A review of minibinder designs against a pectinesterase inhibitor domain protein

The target is a pectinesterase inhibitor domain-containing protein from Rosoideae. Its site is a mostly helical surface that mixes hydrophobic and aromatic side chains with acidic and other polar ones. A 94-residue minibinder meets it with helices 1 and 2.

Target sequence: MADNLISQTCLKTPKPDVCVSSLESVPQSSNADIRGLALIMSDEVLKAKAQAARNIINELIKHSPSTQSLLACTDYYGIIIEFHIKKQAHDGITGVQPRKAAQQAMDDTVYLVNECNNGLGFSAGSPLTEMSTSVADIATITKAIVQILS

Starting binder sequence: SLFELRKELIRIHARVVVRYVSSEDPKDKRMGIMNIRGMARHLGLEDELLEIVADELRKNGFPELAKKVEKVVRGVNAGEEFTDEDVEELLKLL

Co-folded model of the target and the binder:
Amino acid sequence: MADNLISQTCLKTPKPDVCVSSLESVPQSSNADIRGLALIMSDEVLKAKAQAARNIINELIKHSPSTQSLLACTDYYGIIIEFHIKKQAHDGITGVQPRKAAQQAMDDTVYLVNECNNGLGFSAGSPLTEMSTSVADIATITKAIVQILS
Amino acid sequence: SLFELRKELIRIHARVVVRYVSSEDPKDKRMGIMNIRGMARHLGLEDELLEIVADELRKNGFPELAKKVEKVVRGVNAGEEFTDEDVEELLKLL
């Protein structure tokens, strides 16, 4: 038995519990359609996680000599926030661009998270590792919701 | 357009590559070459996008690297692998 649109939508994602808790953390989700849920997941949830990860990276830079890997991570999260979320995914979800653009933005987000982590190796702290996993998870969930749009 | 956004993405990556390969640290040089391979494998470097990478390398003092990168990536676009041997050959230019 379906409980509500959030629960029904999230069951179609790879991580339903994370999907539900994320959407329920944003009050507007209770009145959103599936397109609105995709927008909330990208514009609100994913953006906040990516900004948090970028803030952690900036603190690491502030307290130690900048490595090229940390600087690359700064650029990657800038791309995630300013290009993938704010432009490509937003436009793909709202119909300004084909839906495929949003799916690609989410795939590219996961790729950039992995590139940042690969460059840092074992130099990243526990909070950054957890936050970067969160960013990748939310991007994957967002892609799944976008795939449901018709 | 979506392709214009793709070009801007690749420009930012090309600048990251230049910073890596310009570093005195051999690990950073390797990361720069690995970033090129990642772009070719995962982001796709069709001819115009490849030229963005090559142009950034050339204007920042890496014309021989740019030439070899174009050759290797065009091979990848034609179905060849970007091998570990290719990575080592590119590193020899740094």
């Amino acid at each position: 038995m379906a409980d509500n649109l959030i629960s029904q939508t999230c069951l179609k994602t790879p991580k339903p519990d994370v999907c539900v808790s994320s959407l329920e953390s944003v009050p507007q989700s209770s009145n959103a359609d599936i397109r609105g849920l995709a927008l909330i997941m990208s514009d609100e949830v994913l953006k906040a996680k990516a900004q948090a990860a970028r803030n952690i990276i900036n603190e690491l830079i502030k307290h130690s000599p900048s490595t090229q890997s940390l600087l690359a991570c700064t650029d990657y999260y800038g791309i995630i926030i300013e290009f993938h979320i704010k432009k490509q995914a937003h436009d793909g979800i709202t119909g300004v661009q084909p839906r495929k653009a949003a799916q690609q933005a989410m795939d590219d987000t996961v790729y950039l998270v992995n590139e940042c982590n690969n460059g840092l190796g074992f130099s990243a702290g526990s909070p950054l590792t957890e936050m970067s996993t969160s960013v990748a998870d939310i991007a994957t969930i967002t892609k799944a919701i976008v795939q449901i749009l018709s | 357009s979506l392709f214009e956004l793709r070009k801007e993405l690749i420009r930012i990556h090309a600048r990251v590559v230049v910073r890596y390969v310009s570093s005195e640290d051999p690990k950073d040089k390797r990361m720069g070459i690995m970033n090129i391979r990642g772009m070719a494998r995962h982001l796709g470097l069709e001819d115009e996008l490849l030229e963005i990478v090559a142009d950034e390398l050339r204007k920042n003092g890496f014309p021989e690297l740019a030439k070899k990168v174009e050759k290797v990536v065009r091979g990848v676009n034609a179905g060849e692998e970007f091998t570990d041997e290719d990575v080592e050959e590119l590193l020899k230019l740094l």

Initially, binder helix 1 runs along target Q68, A72, D75, Y76, I79 and F83, while helix 2 reaches target D108, Y111 and G119. All structures and outcomes here come from computation rather than measurement. Each design is built on the current lead and compared with it.

1. Y20→F in the binder is expected to leave affinity for the target about the same. Phenylalanine rests against target Q68, S69 and A72 just as tyrosine does, which suggests the hydroxyl adds little here. The starting design remains the current lead.

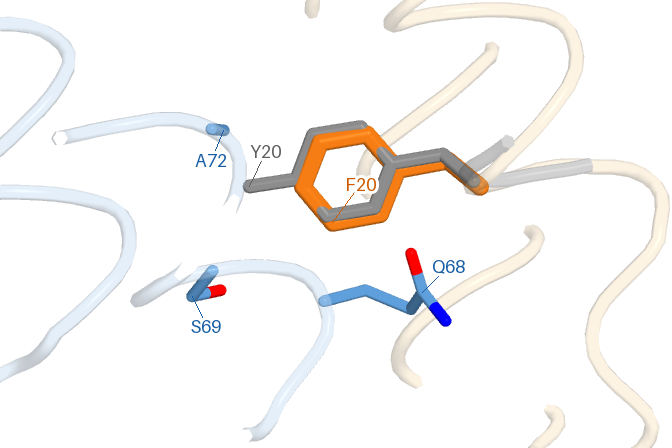
Y20→F beside target Q68, S69 and A72, with the old side chain gray, the new one orange and target residues blue. Throughout, dashed lines are the polar contacts of just the one model drawn; the description keeps to bonds found in a majority of the models.

2. Were the binder to take on Y20→S, the predicted result would be essentially no change in binding. Serine keeps none of the ring's steady contacts. Elsewhere, the binder loses contacts with target Y76 and I79 but gains others, including a salt bridge from its E8 to target K87. These shifts may offset one another. Y20 stays.

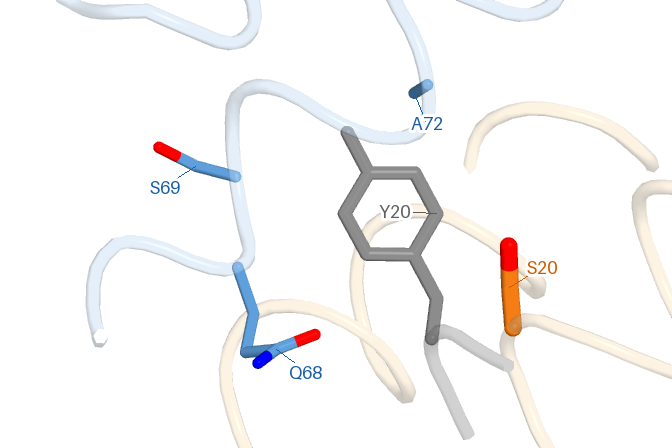
Y20→S with target Q68, S69 and A72.

3. A substitution is made in the binder: V16→K. The predicted outcome for binding is a steep decline. Valine sits against target A72, D75 and Y76, whereas the lysine design cannot be placed reliably on the target. A long, charged side chain probably fits this close-packed spot poorly, despite the neighboring aspartate. V16 stays.

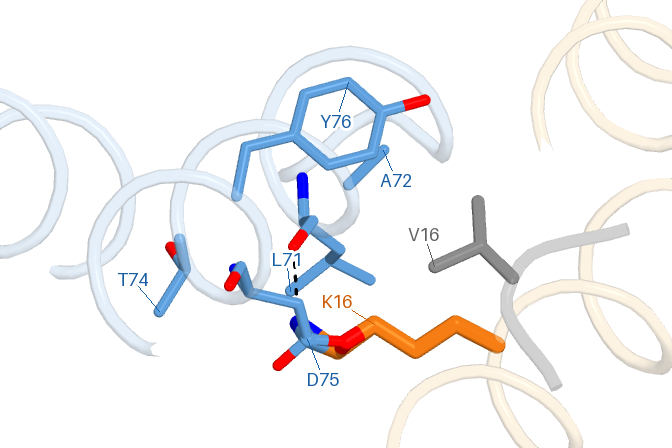
V16→K among target L71, A72, T74, D75 and Y76.

4. R19→V in the binder is expected to lower affinity sharply. The arginine, on helix 1, forms a salt bridge with target D75, and with valine no dependable bound arrangement emerges. Valine has neither the charge nor the reach for that pairing, which likely explains the loss. R19 is retained.

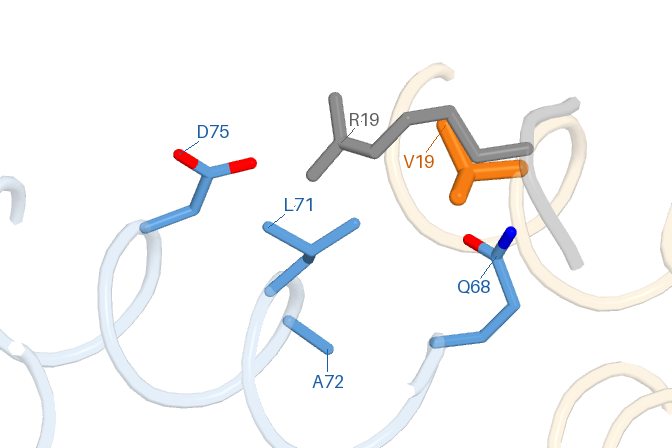
R19→V near target Q68, L71, A72 and D75.

5. Were the binder to take on G38→V, the modelled result would be weaker binding. Glycine, on helix 2, only grazes target Y111, and valine only grazes target Y76. Helix 1 gains a contact with target Q97 but sheds contacts with D75, Y76 and I79. The branched side chain may shift the binder while offering little packing of its own. It is not kept.

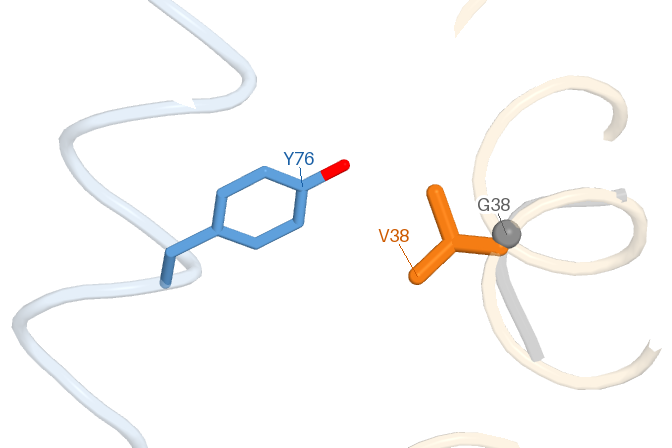
G38→V near target Y76, with the old binder overlaid on the new pose.

6. The binder receives G38→Y, and the predicted outcome is an improvement in binding. Where glycine hardly meets the target, tyrosine lies against target Y111 and hydrogen-bonds to target D108. Its reach and polar tip, both absent in valine, appear to outweigh losses elsewhere, including the salt bridge from binder R6 to target D108. This design becomes the current lead.

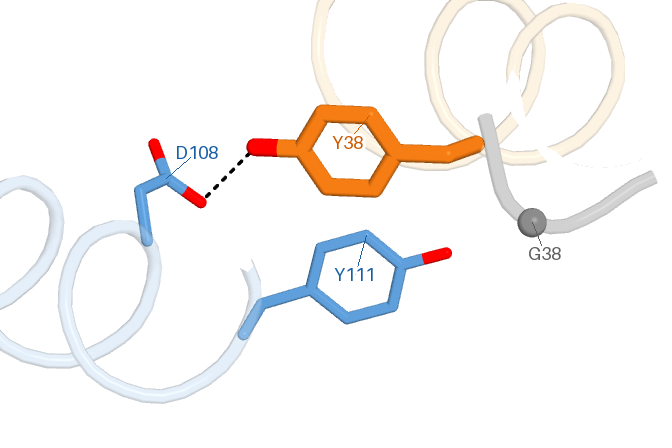
G38→Y with target D108 and Y111.

7. H13→M in the binder is expected to lower affinity greatly. Both side chains contact target I79 from helix 1. Farther away, binder Y20 loses target S69 and binder M31 loses target N118, but these small changes do not explain so large a drop. H13 stays in the current lead.

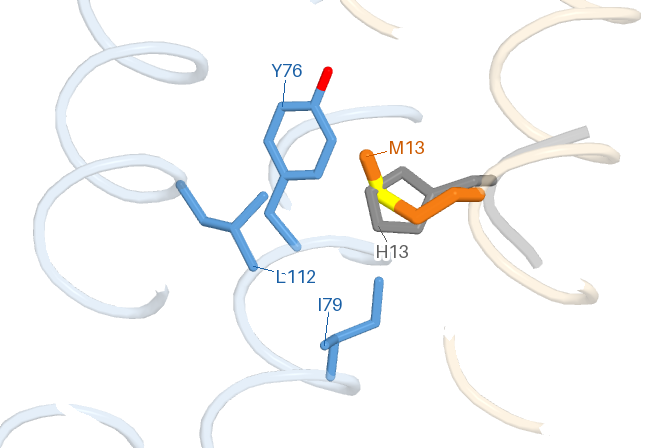
H13→M beside target Y76, I79 and L112.

8. Were the binder to take on K27→S, the predicted result would be a large loss of binding. Lysine reaches from helix 2 to hydrogen-bond with the backbone of target G119, while serine merely brushes target Q68. Helix 1 also loses contacts with target I79 and Q68, though it gains one with Q97. Serine may be too short to hold this end of the interface in place. K27 is retained.

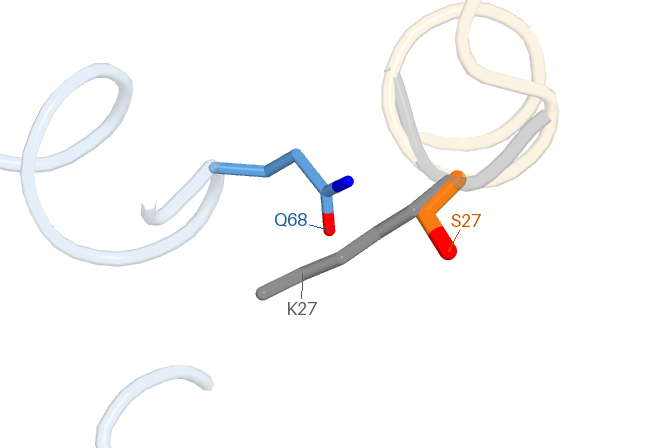
K27→S near target Q68, with the old binder overlaid on the new pose.

9. A substitution is made in the binder: L9→E. The computed outcome is better binding. Leucine, on helix 1, contacts target I79 and F83. Glutamate keeps the I79 contact and adds a hydrogen bond to target H84, while binder H13 regains target Y76. Glutamate plausibly suits this mixed surface because its carbon stem can pack while its carboxylate finds a polar partner. E9 joins Y38 in the current lead.

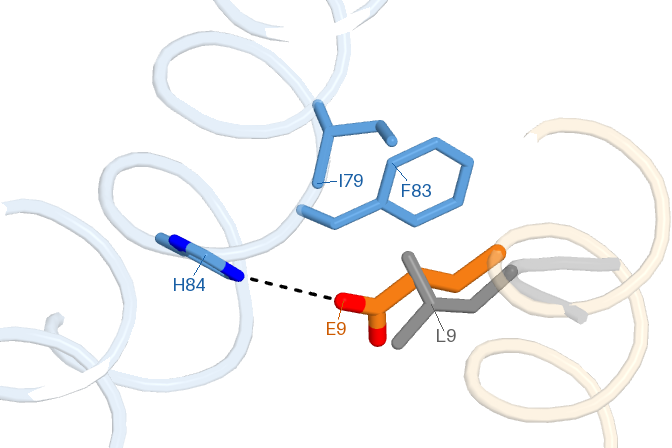
L9→E with target I79, F83 and H84.

10. L2→F in the binder is expected to leave affinity intact. At the start of helix 1, leucine touches target Q97, and phenylalanine touches both Q97 and Q88. Extra contact at this edge of the site seems to matter little, and L2 stays.

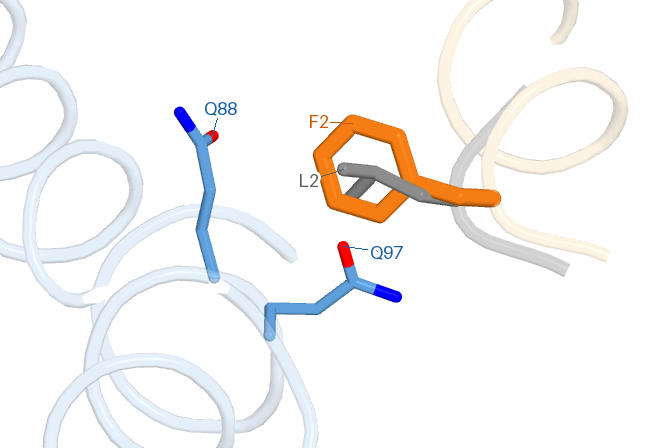
L2→F beside target Q88 and Q97.

11. Were the binder to take on E9→L and N35→I, the predicted result would be far weaker binding. The pair removes the hydrogen bonds from binder E9 to target H84 and from binder N35, on helix 2, to target Y76. No convincing complex is modelled. Design 6 has a defined interface and differs from this one only at position 35, which points to the loss of asparagine as an important cause. Neither substitution is kept.

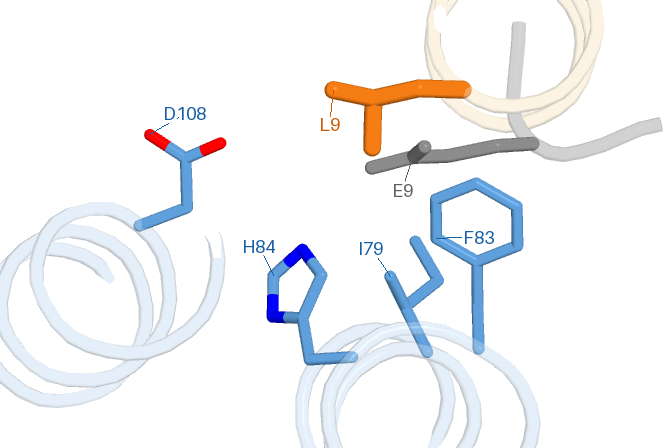
E9→L with target I79, F83, H84 and D108.

12. Two substitutions are made in the binder: L5→K and E9→Y. The expected outcome for binding is a steep decline. In the current lead, L5 on helix 1 lies against target F83 and K87, and E9 bonds to target H84. With both replaced, the binder's placement becomes uncertain. Lysine may be repelled by target K87, or tyrosine may crowd the site, but their effects cannot be separated. Both are dropped.

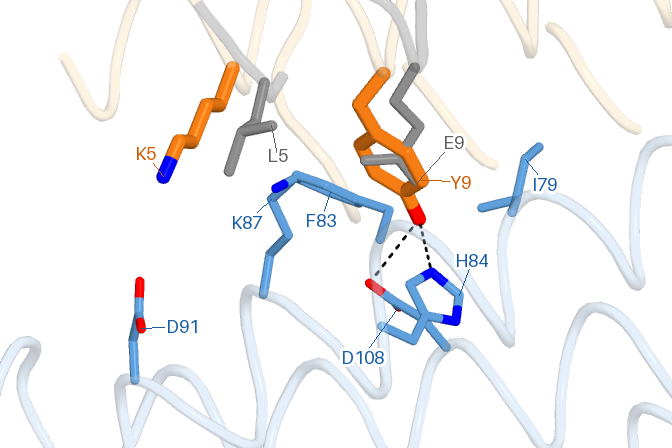
L5→K and E9→Y among target I79, F83, H84, K87, D91 and D108.

13. S23→N in the binder is expected to lower affinity sharply. Serine, in a loop, scarcely reaches target Q68. Asparagine settles against it, but binder Y20 loses target Q68 and S69, and binder I12 loses target D75. The larger residue may win its contact by nudging helix 1 out of position. S23 stays.

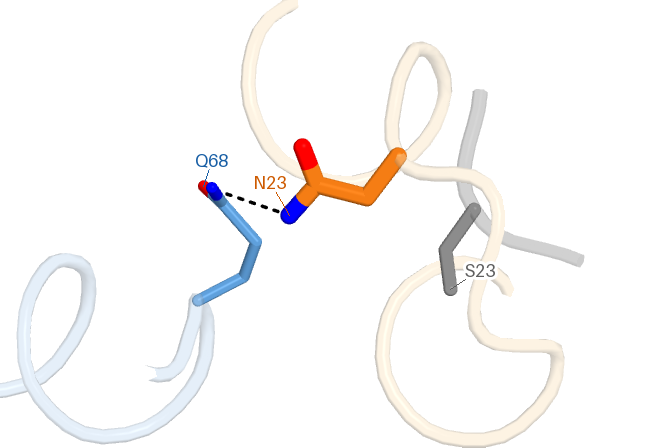
S23→N next to target Q68.

14. Were the binder to take on H13→L and L43→F, the predicted result would be an improvement in binding. L13 keeps histidine's contacts with target Y76 and I79 and adds L112. On helix 2, F43 rests against target Y111, where leucine only skims D108. The salt bridge from binder R6 to target D108 returns, while binder K27 loses target G119 and binder L5 loses target F83. Fuller hydrophobic packing is a plausible reason for the gain, though neither substitution can be credited alone. Both enter the current lead.

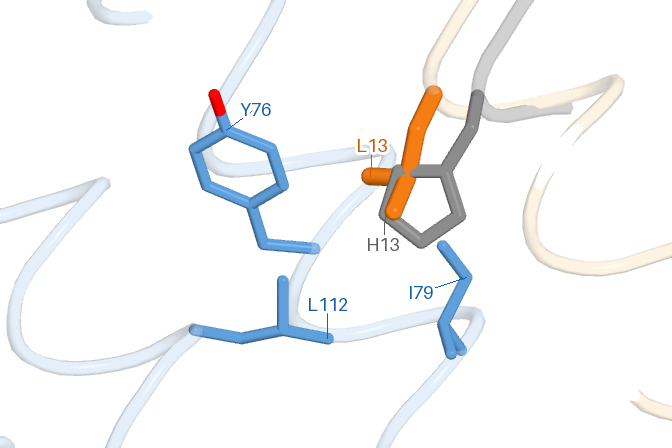
H13→L with target Y76, I79 and L112.

15. The binder receives L13→K, and the predicted outcome is a large decline in binding. Lysine still contacts target I79 and L112 but loses Y76, and the backbone hydrogen bond from binder M39 to target Y111 disappears. Placing a charge in this hydrophobic patch is probably costly. Since uncharged methionine also fares badly here, shape likely matters too. L13 is retained.

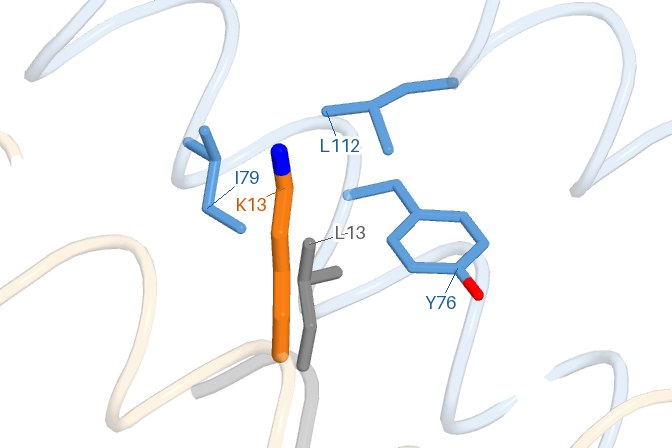
L13→K beside target Y76, I79 and L112.

The best design overall is design 14, which carries L9→E, H13→L, G38→Y and L43→F. It is predicted to bind far better than the start, and its interface is modelled with confidence.

Final binder sequence: SLFELRKEEIRILARVVVRYVSSEDPKDKRMGIMNIRYMARHFGLEDELLEIVADELRKNGFPELAKKVEKVVRGVNAGEEFTDEDVEELLKLL

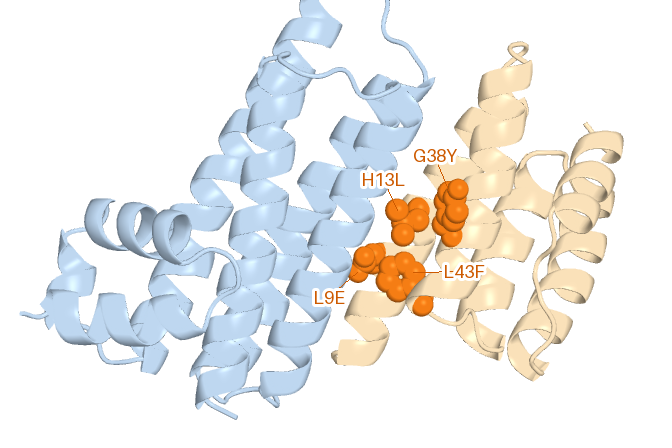
The whole final complex, with the target pale blue, the binder pale orange and side chains that differ from the start shown as orange spheres.

The predictions favor a binder whose helix 1 lays branched hydrophobic residues, I12, L13 and V16, over the target patch around Y76 and I79. Matched polar side chains surround that core: binder R19 for target D75, binder E9 for target H84 and binder N35 for target Y76. On helix 2 they favor aromatic packing against target Y111, with direct support for binder Y38 and support for F43 only together with L13. Binder K27 is preferred to serine, although its hydrogen bond is absent from the final model.

Binder positions 2 and 20 tolerate the substitutions tried. The predictions argue against lysine at binder positions 13 and 16, methionine at 13, valine at 19 or 38, isoleucine at 35, asparagine at loop position 23, and the combination of K5 with Y9.